# Designing a nanobody against a Hexamita inflata saposin-like protein

The target is the saposin-like type B domain-containing protein of Hexamita inflata.

Target sequence: MFQLIYVMLSNEIFKIDLKCDVCVIVIDSVYAYVEDQDNEQAVTEYLGKVCEYIPQDLFNWCEQMIQTYYQVLIQEIVEGHPPYEICQSLTLC

Starting nanobody, numbered sequentially along the chain: QVQLQESGGGLVQPGGSLRLSCAASGSLFFILVLGWYRQVPGKERELVATIRAHGETEFADSARGRFTISRGNAKNTVYLQMNNLKPEDTAVYYCWSLIFFDELSETWGQGTQVTVSS

Predicted starting complex, target first:
Amino acid sequence: MFQLIYVMLSNEIFKIDLKCDVCVIVIDSVYAYVEDQDNEQAVTEYLGKVCEYIPQDLFNWCEQMIQTYYQVLIQEIVEGHPPYEICQSLTLC
Amino acid sequence: QVQLQESGGGLVQPGGSLRLSCAASGSLFFILVLGWYRQVPGKERELVATIRAHGETEFADSARGRFTISRGNAKNTVYLQMNNLKPEDTAVYYCWSLIFFDELSETWGQGTQVTVSS
């Protein structure tokens, strides 16, 4: 299911690393859109729906990632750790 | 929808420095890549530098070694530090993003003029 995707935009070819990029983007979106990121319940609620915004081909990966790392993600996010560091610690980057 | 706002352009002497900033704002979306293109009148836009969500950067040959690119923390902001500027760097610089929301799409800023002249 997962694979590298190459997209040609504006005469350039971009390689997308879906594991790392999706992980970082999901966490960035929590920090951008959850008003009270110190609130574990608010973070949990958002993580429960975030994969609905991910393209259909990647939905299962997003859901599997969230389900697999659920408690760690919530803890690291509430503690305010940088997204890339969180994703590195999960070996997704 | 996403809007990109550039700042930091201007007039500078050869050998000087400028820092361009770009901030993204708008609806809920996921930004995969932020970067900068530039355009000299009569030529096609050309890539200058990009930075991925996970921090990996790429540079055009003309920028490598003189420019650096960085992202702000969680604010969807990108900075282009341009050092040792040359007259050939004179162009309109456009902030650019690759956005991941339901499908991949790109968004452009309005552009900021950089002029390098004595």
């Amino acid at each position: 299911m997962f694979q590298l995707i190459y997209v040609m935009l504006s005469n350039e070819i971009f390689k997308i690393d879906l594991k790392c990029d999706v992980c970082v983007i999901v966490i960035d979106s929590v920090y951008a859109y959850v008003e009270d990121q110190d609130n574990e319940q608010a973070v949990t609620e958002y993580l429960g729906k975030v994969c609905e915004y991910i393209p259909q081909d990647l939905f299962n990966w997003c859901e599997q990632m969230i389900q697999t790392y659920y408690q760690v993600l919530i803890q690291e996010i509430v503690e305010g750790h940088p997204p890339y560091e969180i994703c590195q610690s999960l070996t997704l980057c | 929808q996403v809007q990109l706002q550039e700042s930091g352009g201007g007039l500078v002497q050869p050998g000087g420095s400028l820092r361009l900033s770009c901030a993204a704002s708008g609806s809920l979306f996921f930004i995969l890549v932020l970067g900068w293109y530039r355009q000299v009148p009569g030529k096609e836009r050309e890539l200058v530098a990009t930075i991925r969500a996970h921090g990996e950067t790429e540079f055009a040959d003309s920028a490598r070694g003189r420019f650096t690119i960085s992202r702000g923390n969680a604010k969807n902001t990108v900075y282009l530090q341009m050092n040792n500027l040359k007259p050939e760097d004179t162009a309109v610089y456009y902030c650019w993003s690759l956005i991941f929301f339901d499908e991949l799409s790109e968004t452009w800023g309005q552009g900021t003029q950089v002029t390098v002249s004595s």

All structures and binding effects described here are computed predictions, not measurements.

1. The D102S change is predicted to be neutral for binding. In the binder's CDR3, D102 only grazes target Y53 and P55, while S102 makes a backbone-to-backbone hydrogen bond with that tyrosine. The new bond brings no evident benefit, and the starting design remains the running best.

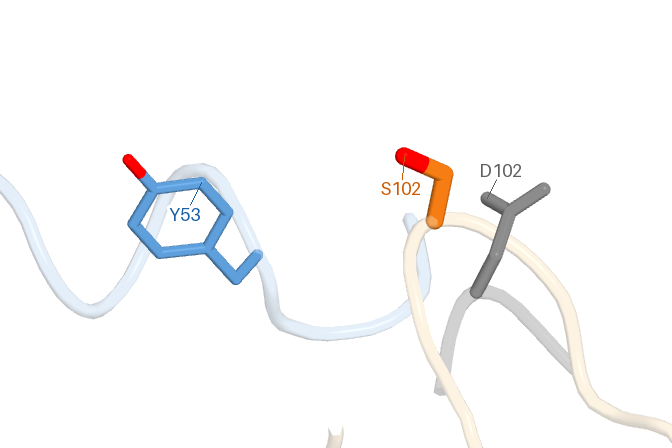
D102S beside target Y53, with the old side chain gray, the new one orange and target residues blue. Throughout, dashed lines are the polar contacts of just the one model drawn; the discussion ignores those that don't recur across predictions.

2. The predicted effect of R52Q, judged against the running best, is neutral. Glutamine at this CDR2 position keeps the hydrogen bond to the backbone of target K15 but gives up the salt bridge with target D21. That charge pair therefore seems dispensable.

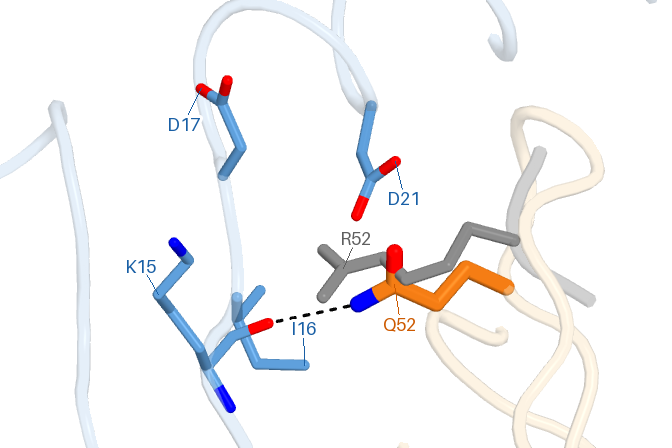
R52Q with target K15, I16, D17 and D21.

3. L104I is predicted to preserve affinity for the target. The CDR3 leucine rests against target V7, whereas isoleucine, which branches closer to the backbone, only brushes V7 and I16. Loosening this contact apparently costs little.

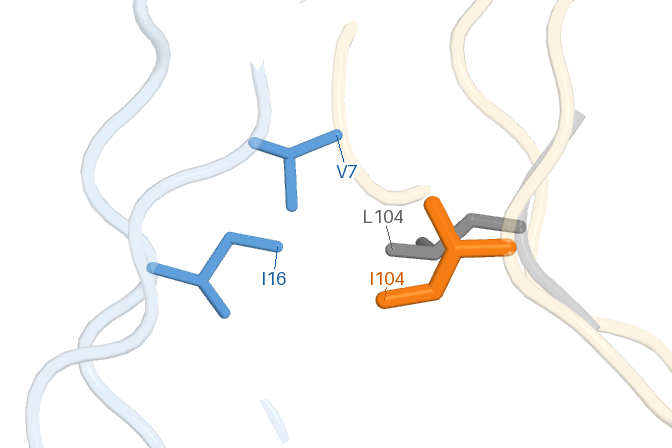
L104I with target V7 and I16.

4. Together, S27W, F30W and L104V seem to do nothing for modelled binding. In CDR1, W27 finds no lasting partner, and W30 keeps target I25 and Y53 while trading V50 and I54 for S29. Binder V104 hardly reaches the target. Gains and losses may cancel, but the combination hides each edit's share.

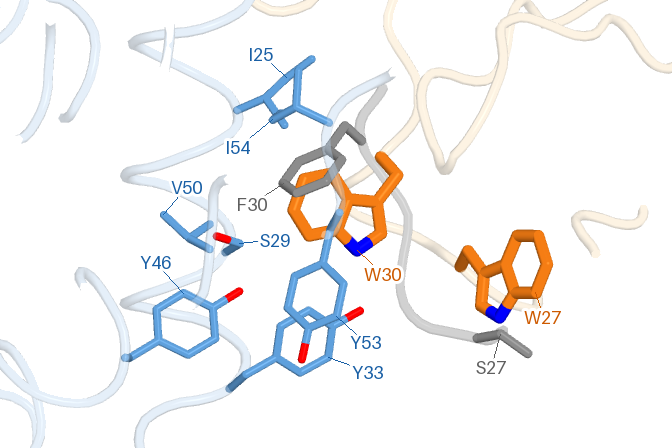
F30W and S27W with target I25, S29, Y33, V50, Y53 and I54.

5. Relative to the running best, H54I makes the predicted interaction neither stronger nor weaker. The CDR2 histidine lies against target C20 and Y84, and isoleucine adds D21 and V24, while binder L32 loses target D21. Touching more residues need not improve a design.

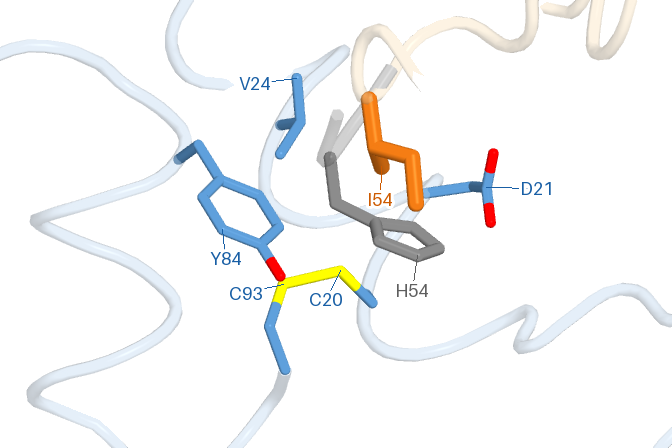
H54I with target C20, D21, V24 and Y84.

6. With L32D introduced, computed affinity holds steady. The CDR1 leucine's packing against target D21 and I25 gives way to a negative charge beside D21, which would normally repel. New contacts from CDR2, including a backbone hydrogen bond between binder H54 and target D21, may compensate.

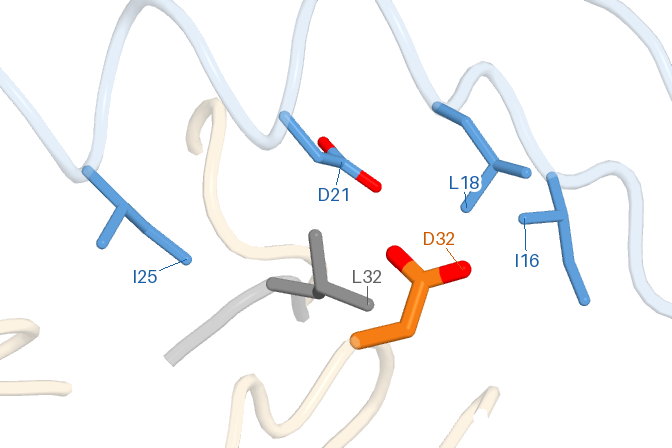
L32D with target I16, L18, D21 and I25.

7. The combination of F30L, R52D and E58K helps predicted binding and becomes the running best. In CDR2, E58 has no stable partner, but K58 forms a salt bridge with target E12 and a hydrogen bond to the backbone of target I13. The binder shifts: L30 meets target P55, and binder F29 takes over the patch that F30 covered. Binder D52 loses arginine's polar bonds and sits near the like-charged target D21. Charge pairing at position 58 is a plausible source of the gain, though no variant isolates it.

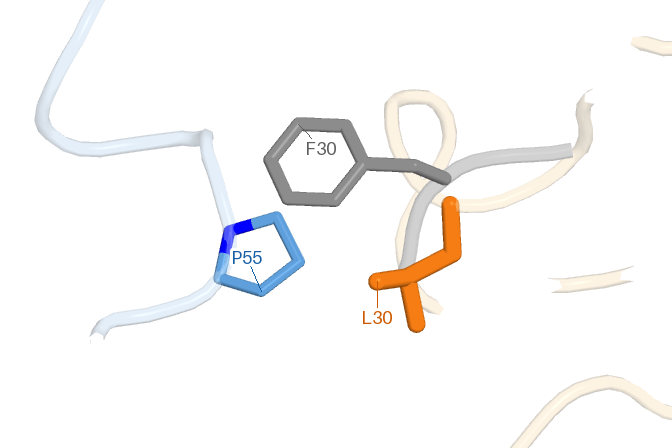
F30L with target P55, the old binder laid onto the new pose.

8. The effect of L32V, T50I and L104F on predicted binding is a large reduction. In the running best, L32 contacts target L18, T50 contacts target F14, and L104 skims target I5, V7 and I16. The variant cannot be placed reliably on the target, so its contacts cannot tell us which edit is responsible.

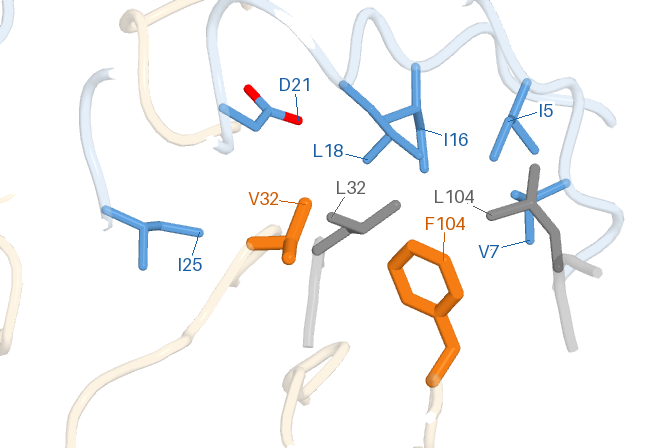
L32V and L104F with target I5, V7, I16, L18, D21 and I25.

9. F29A, compared with the running best, is predicted to reduce affinity. The CDR1 ring covers target I25, S29, V50, Y53 and I54, while alanine offers only a backbone hydrogen bond to target Y33. Binder L28 and L30 pick up some packing, apparently too little to replace the ring on this largely nonpolar patch.

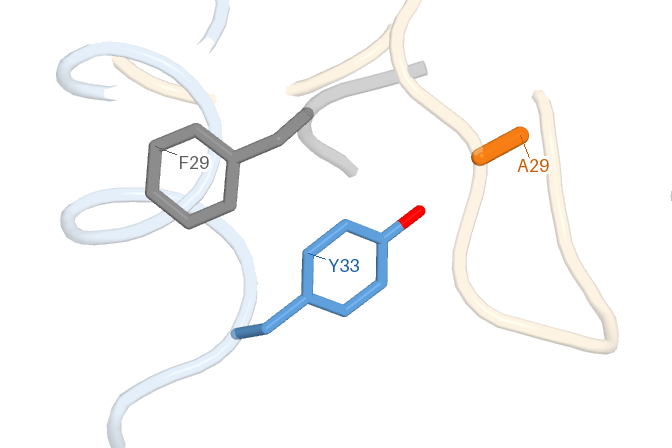
F29A with target Y33, the old binder laid onto the new pose.

10. The F100Y change seems to help modelled binding and is carried forward. Tyrosine keeps the CDR3 ring against target L18 and L58, adds P55 and D57, and hydrogen-bonds to D57. A ring tipped with a hydroxyl probably suits this nonpolar surface with an acidic edge. The gain comes even though binder F29 loses much of its packing.

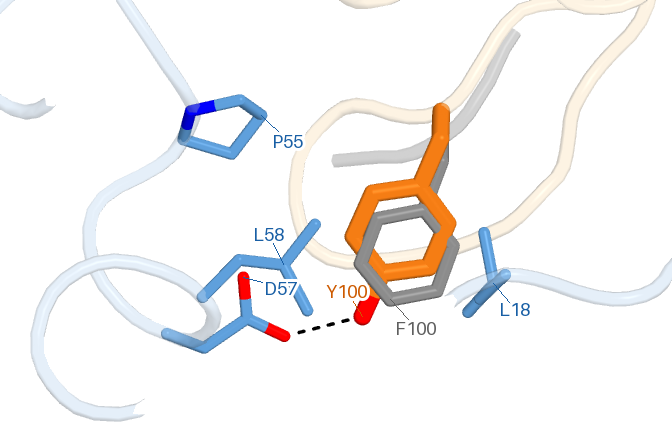
F100Y with target L18, P55, D57 and L58.

11. Relative to the running best, F29E, L98D and D102Y make the predicted interaction far weaker. Beforehand, binder F29 only grazes target P55, L98 lies against target L9 and I16, and D102 sits near target D57. No dependable complex emerges for the variant. Placing a charge against nonpolar strand residues makes L98D a suspect, but the edits cannot be separated.

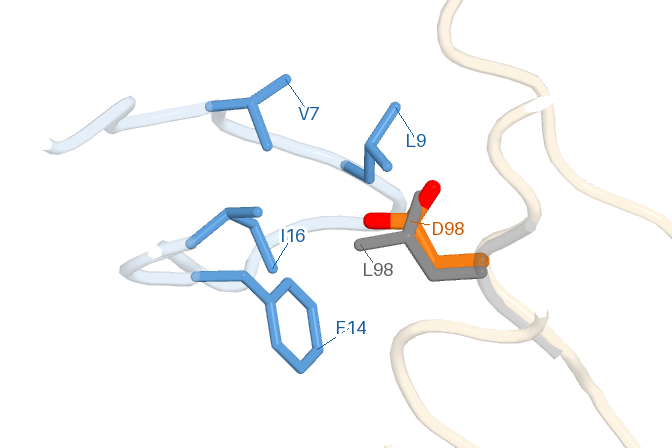
L98D with target V7, L9, F14 and I16, the variant laid onto the earlier design's pose.

12. With Y100D introduced, expected affinity falls. Aspartate still touches target L58 but loses the packing against L18 and P55 and the hydrogen bond to D57, which it now faces with a like charge. Both the missing ring and repulsion probably contribute.

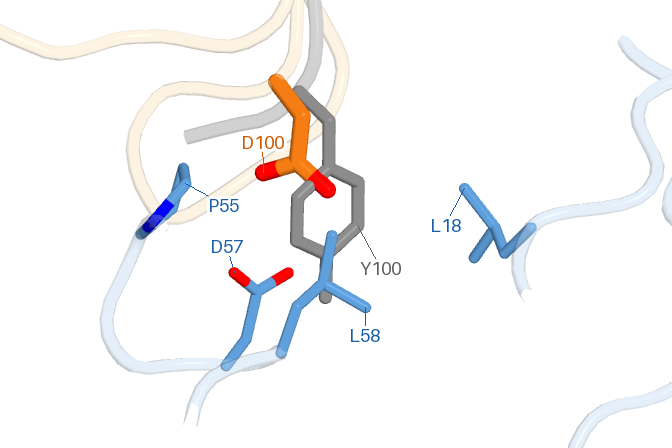
Y100D with target L18, P55, D57 and L58.

13. The L30M change is neutral for predicted binding, so leucine stays. Methionine keeps target P55 and exchanges I25 for V22. This CDR1 position seems to accept either nonpolar side chain.

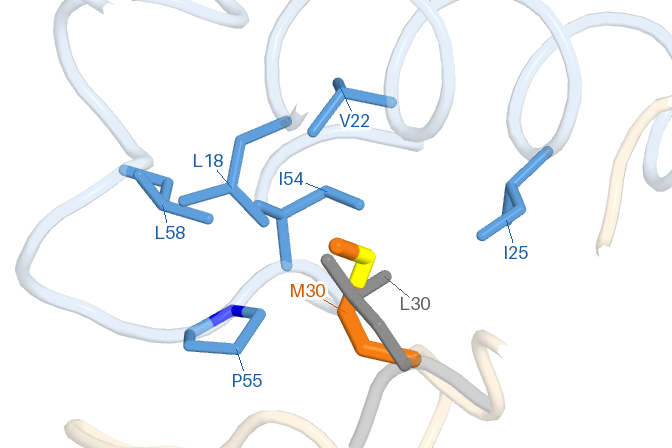
L30M with target V22, I25 and P55.

14. The computed effect of L30Y, W96H and D102K is a large loss of binding. In the running best, L30 contacts target I25 and P55, W96 contacts target F14, and D102 lies near target D57. Lysine could in principle relieve that charge clash, while histidine offers less nonpolar surface than tryptophan. The variant's placement is too uncertain to check either idea.

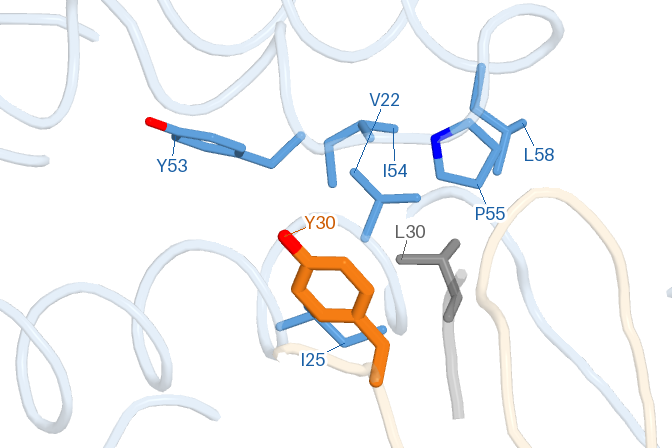
L30Y with target V22, I25, Y53, I54, P55 and L58.

15. I31F, Y100Q and D102N are together predicted to reduce affinity sharply. They enlarge a CDR1 residue that scarcely meets target I25, remove the ring lying against target L18 and L58, and neutralize a charge near target D57. No trustworthy binding arrangement results. Loss of the tyrosine is a plausible cause, given Y100D, though the other edits may contribute.

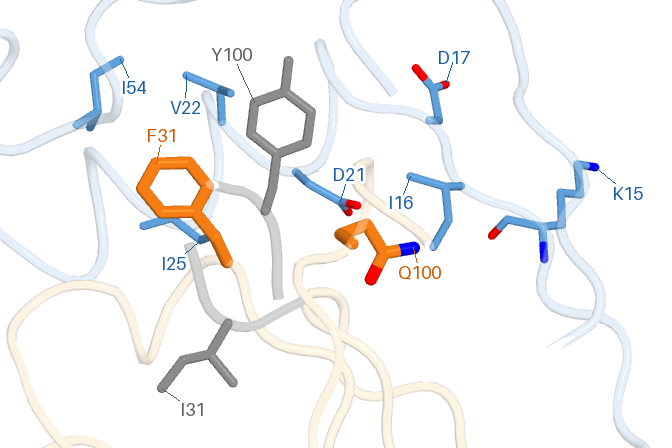
Y100Q and I31F with target K15, I16, D17, D21, V22, I25 and I54, the variant laid onto the earlier design's pose.

16. The L32Y change seems to hurt modelled binding badly. Leucine fits against target I16, L18 and D21, whereas the tyrosine variant has no well-defined position on the target. Aspartate is tolerated here in the starting design, so excess bulk is a likelier problem than polarity, although that comparison predates the shift in pose.

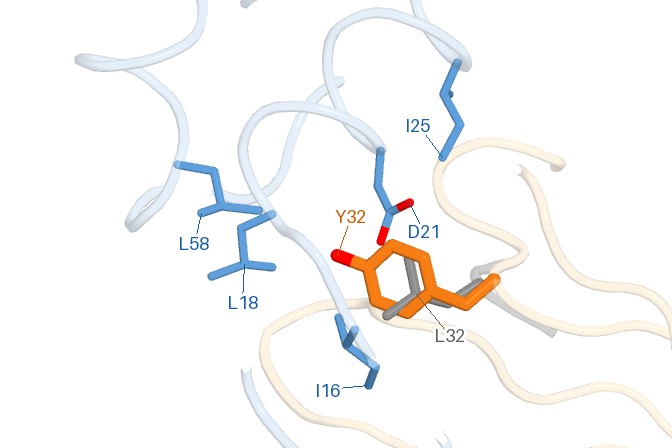
L32Y with target I16, L18, D21, I25 and L58.

17. Relative to the running best, Y100A makes the predicted interaction far weaker. Alanine merely brushes target P55, giving up L18, L58 and the hydrogen bond to D57. Even aspartate reaches target L58, which may partly explain its milder loss.

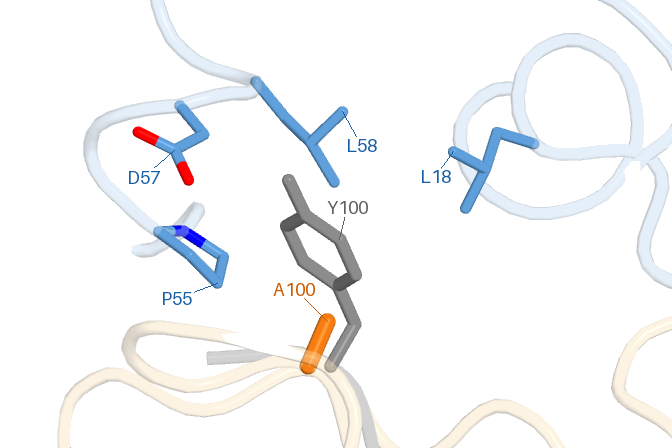
Y100A with target L18, P55, D57 and L58.

18. With L104Y introduced, predicted affinity rises, and the variant becomes the running best. Leucine only skims target I5 and V7, while tyrosine settles against both and against I16. Nearby, binder W96 gains target L9, and L98 trades target I16 for V7. The larger ring probably reaches a nonpolar strand surface that leucine, isoleucine and valine cover poorly. Phenylalanine appears here only alongside other edits, in variant 8, so the hydroxyl's role remains unknown.

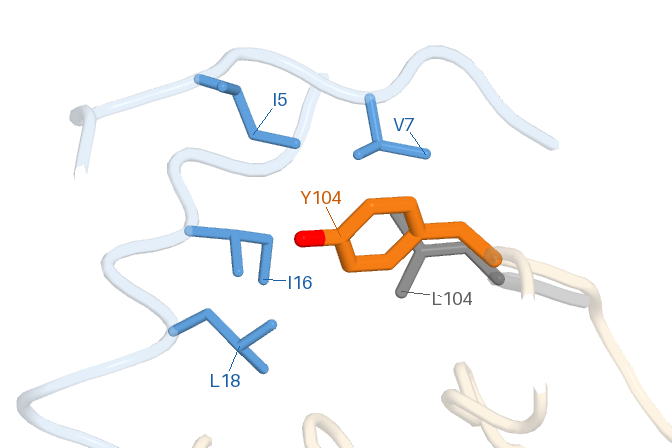
L104Y with target I5, V7, I16 and L18.

19. The combination of F29N, L32F and L98Y greatly hurts predicted binding. N29 has no lasting contact, F32 loses target I16, and Y98 exchanges target V7 and F14 for I16. Binder Y100, though unedited, loses target L18 and its hydrogen bond to D57. The added rings may displace it, which would fit the poor result of L32Y, but no single edit can be blamed.

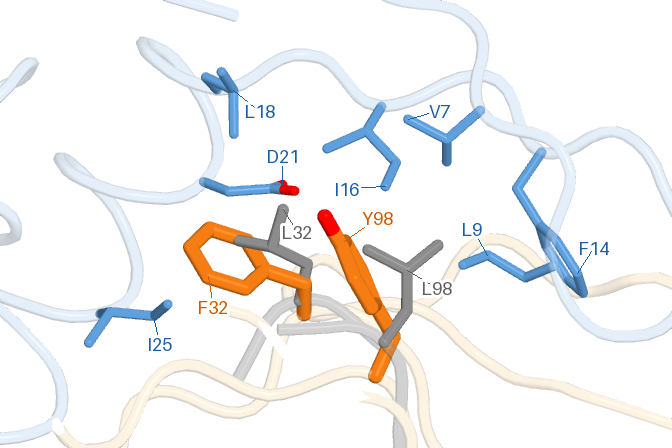
L32F and L98Y with target V7, L9, F14, I16, L18 and D21.

The best design overall is variant 18, carrying F30L, R52D, E58K, F100Y and L104Y. It is predicted to bind far better than the start, and its interface is modelled with confidence.

Final sequence: QVQLQESGGGLVQPGGSLRLSCAASGSLFLILVLGWYRQVPGKERELVATIDAHGETKFADSARGRFTISRGNAKNTVYLQMNNLKPEDTAVYYCWSLIYFDEYSETWGQGTQVTVSS

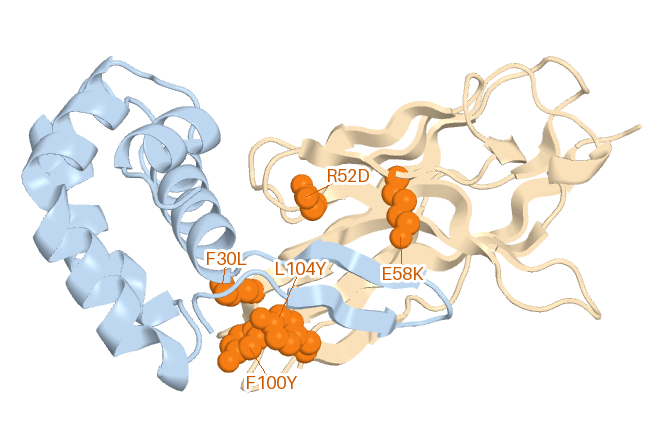
The final complex, with the target pale blue, the binder pale orange and side chains that differ from the start as orange spheres.

The predictions favor a binder that covers the target's nonpolar surfaces and pairs with polar groups at their edges. The clearest evidence is for tyrosines in CDR3: Y100 lies against target L18 and L58 and hydrogen-bonds to D57, while Y104 covers target I5, V7 and I16. Binder W96 and L98 extend the nonpolar cover over target L9 and F14. In CDR1, medium-sized nonpolar side chains fit well, with leucine or methionine at 30 and leucine at 32. Binder K58 and framework K75 form salt bridges with target E12 and D28, respectively, though neither is tested alone.

The predictions argue against small or acidic residues at binder position 100, tyrosine at 32, and removing the ring at 29 while it covers the target's helical patch. Phenylalanine at 32, histidine at 96 and aspartate or tyrosine at 98 also deserve caution, although the evidence against them comes only from combined edits.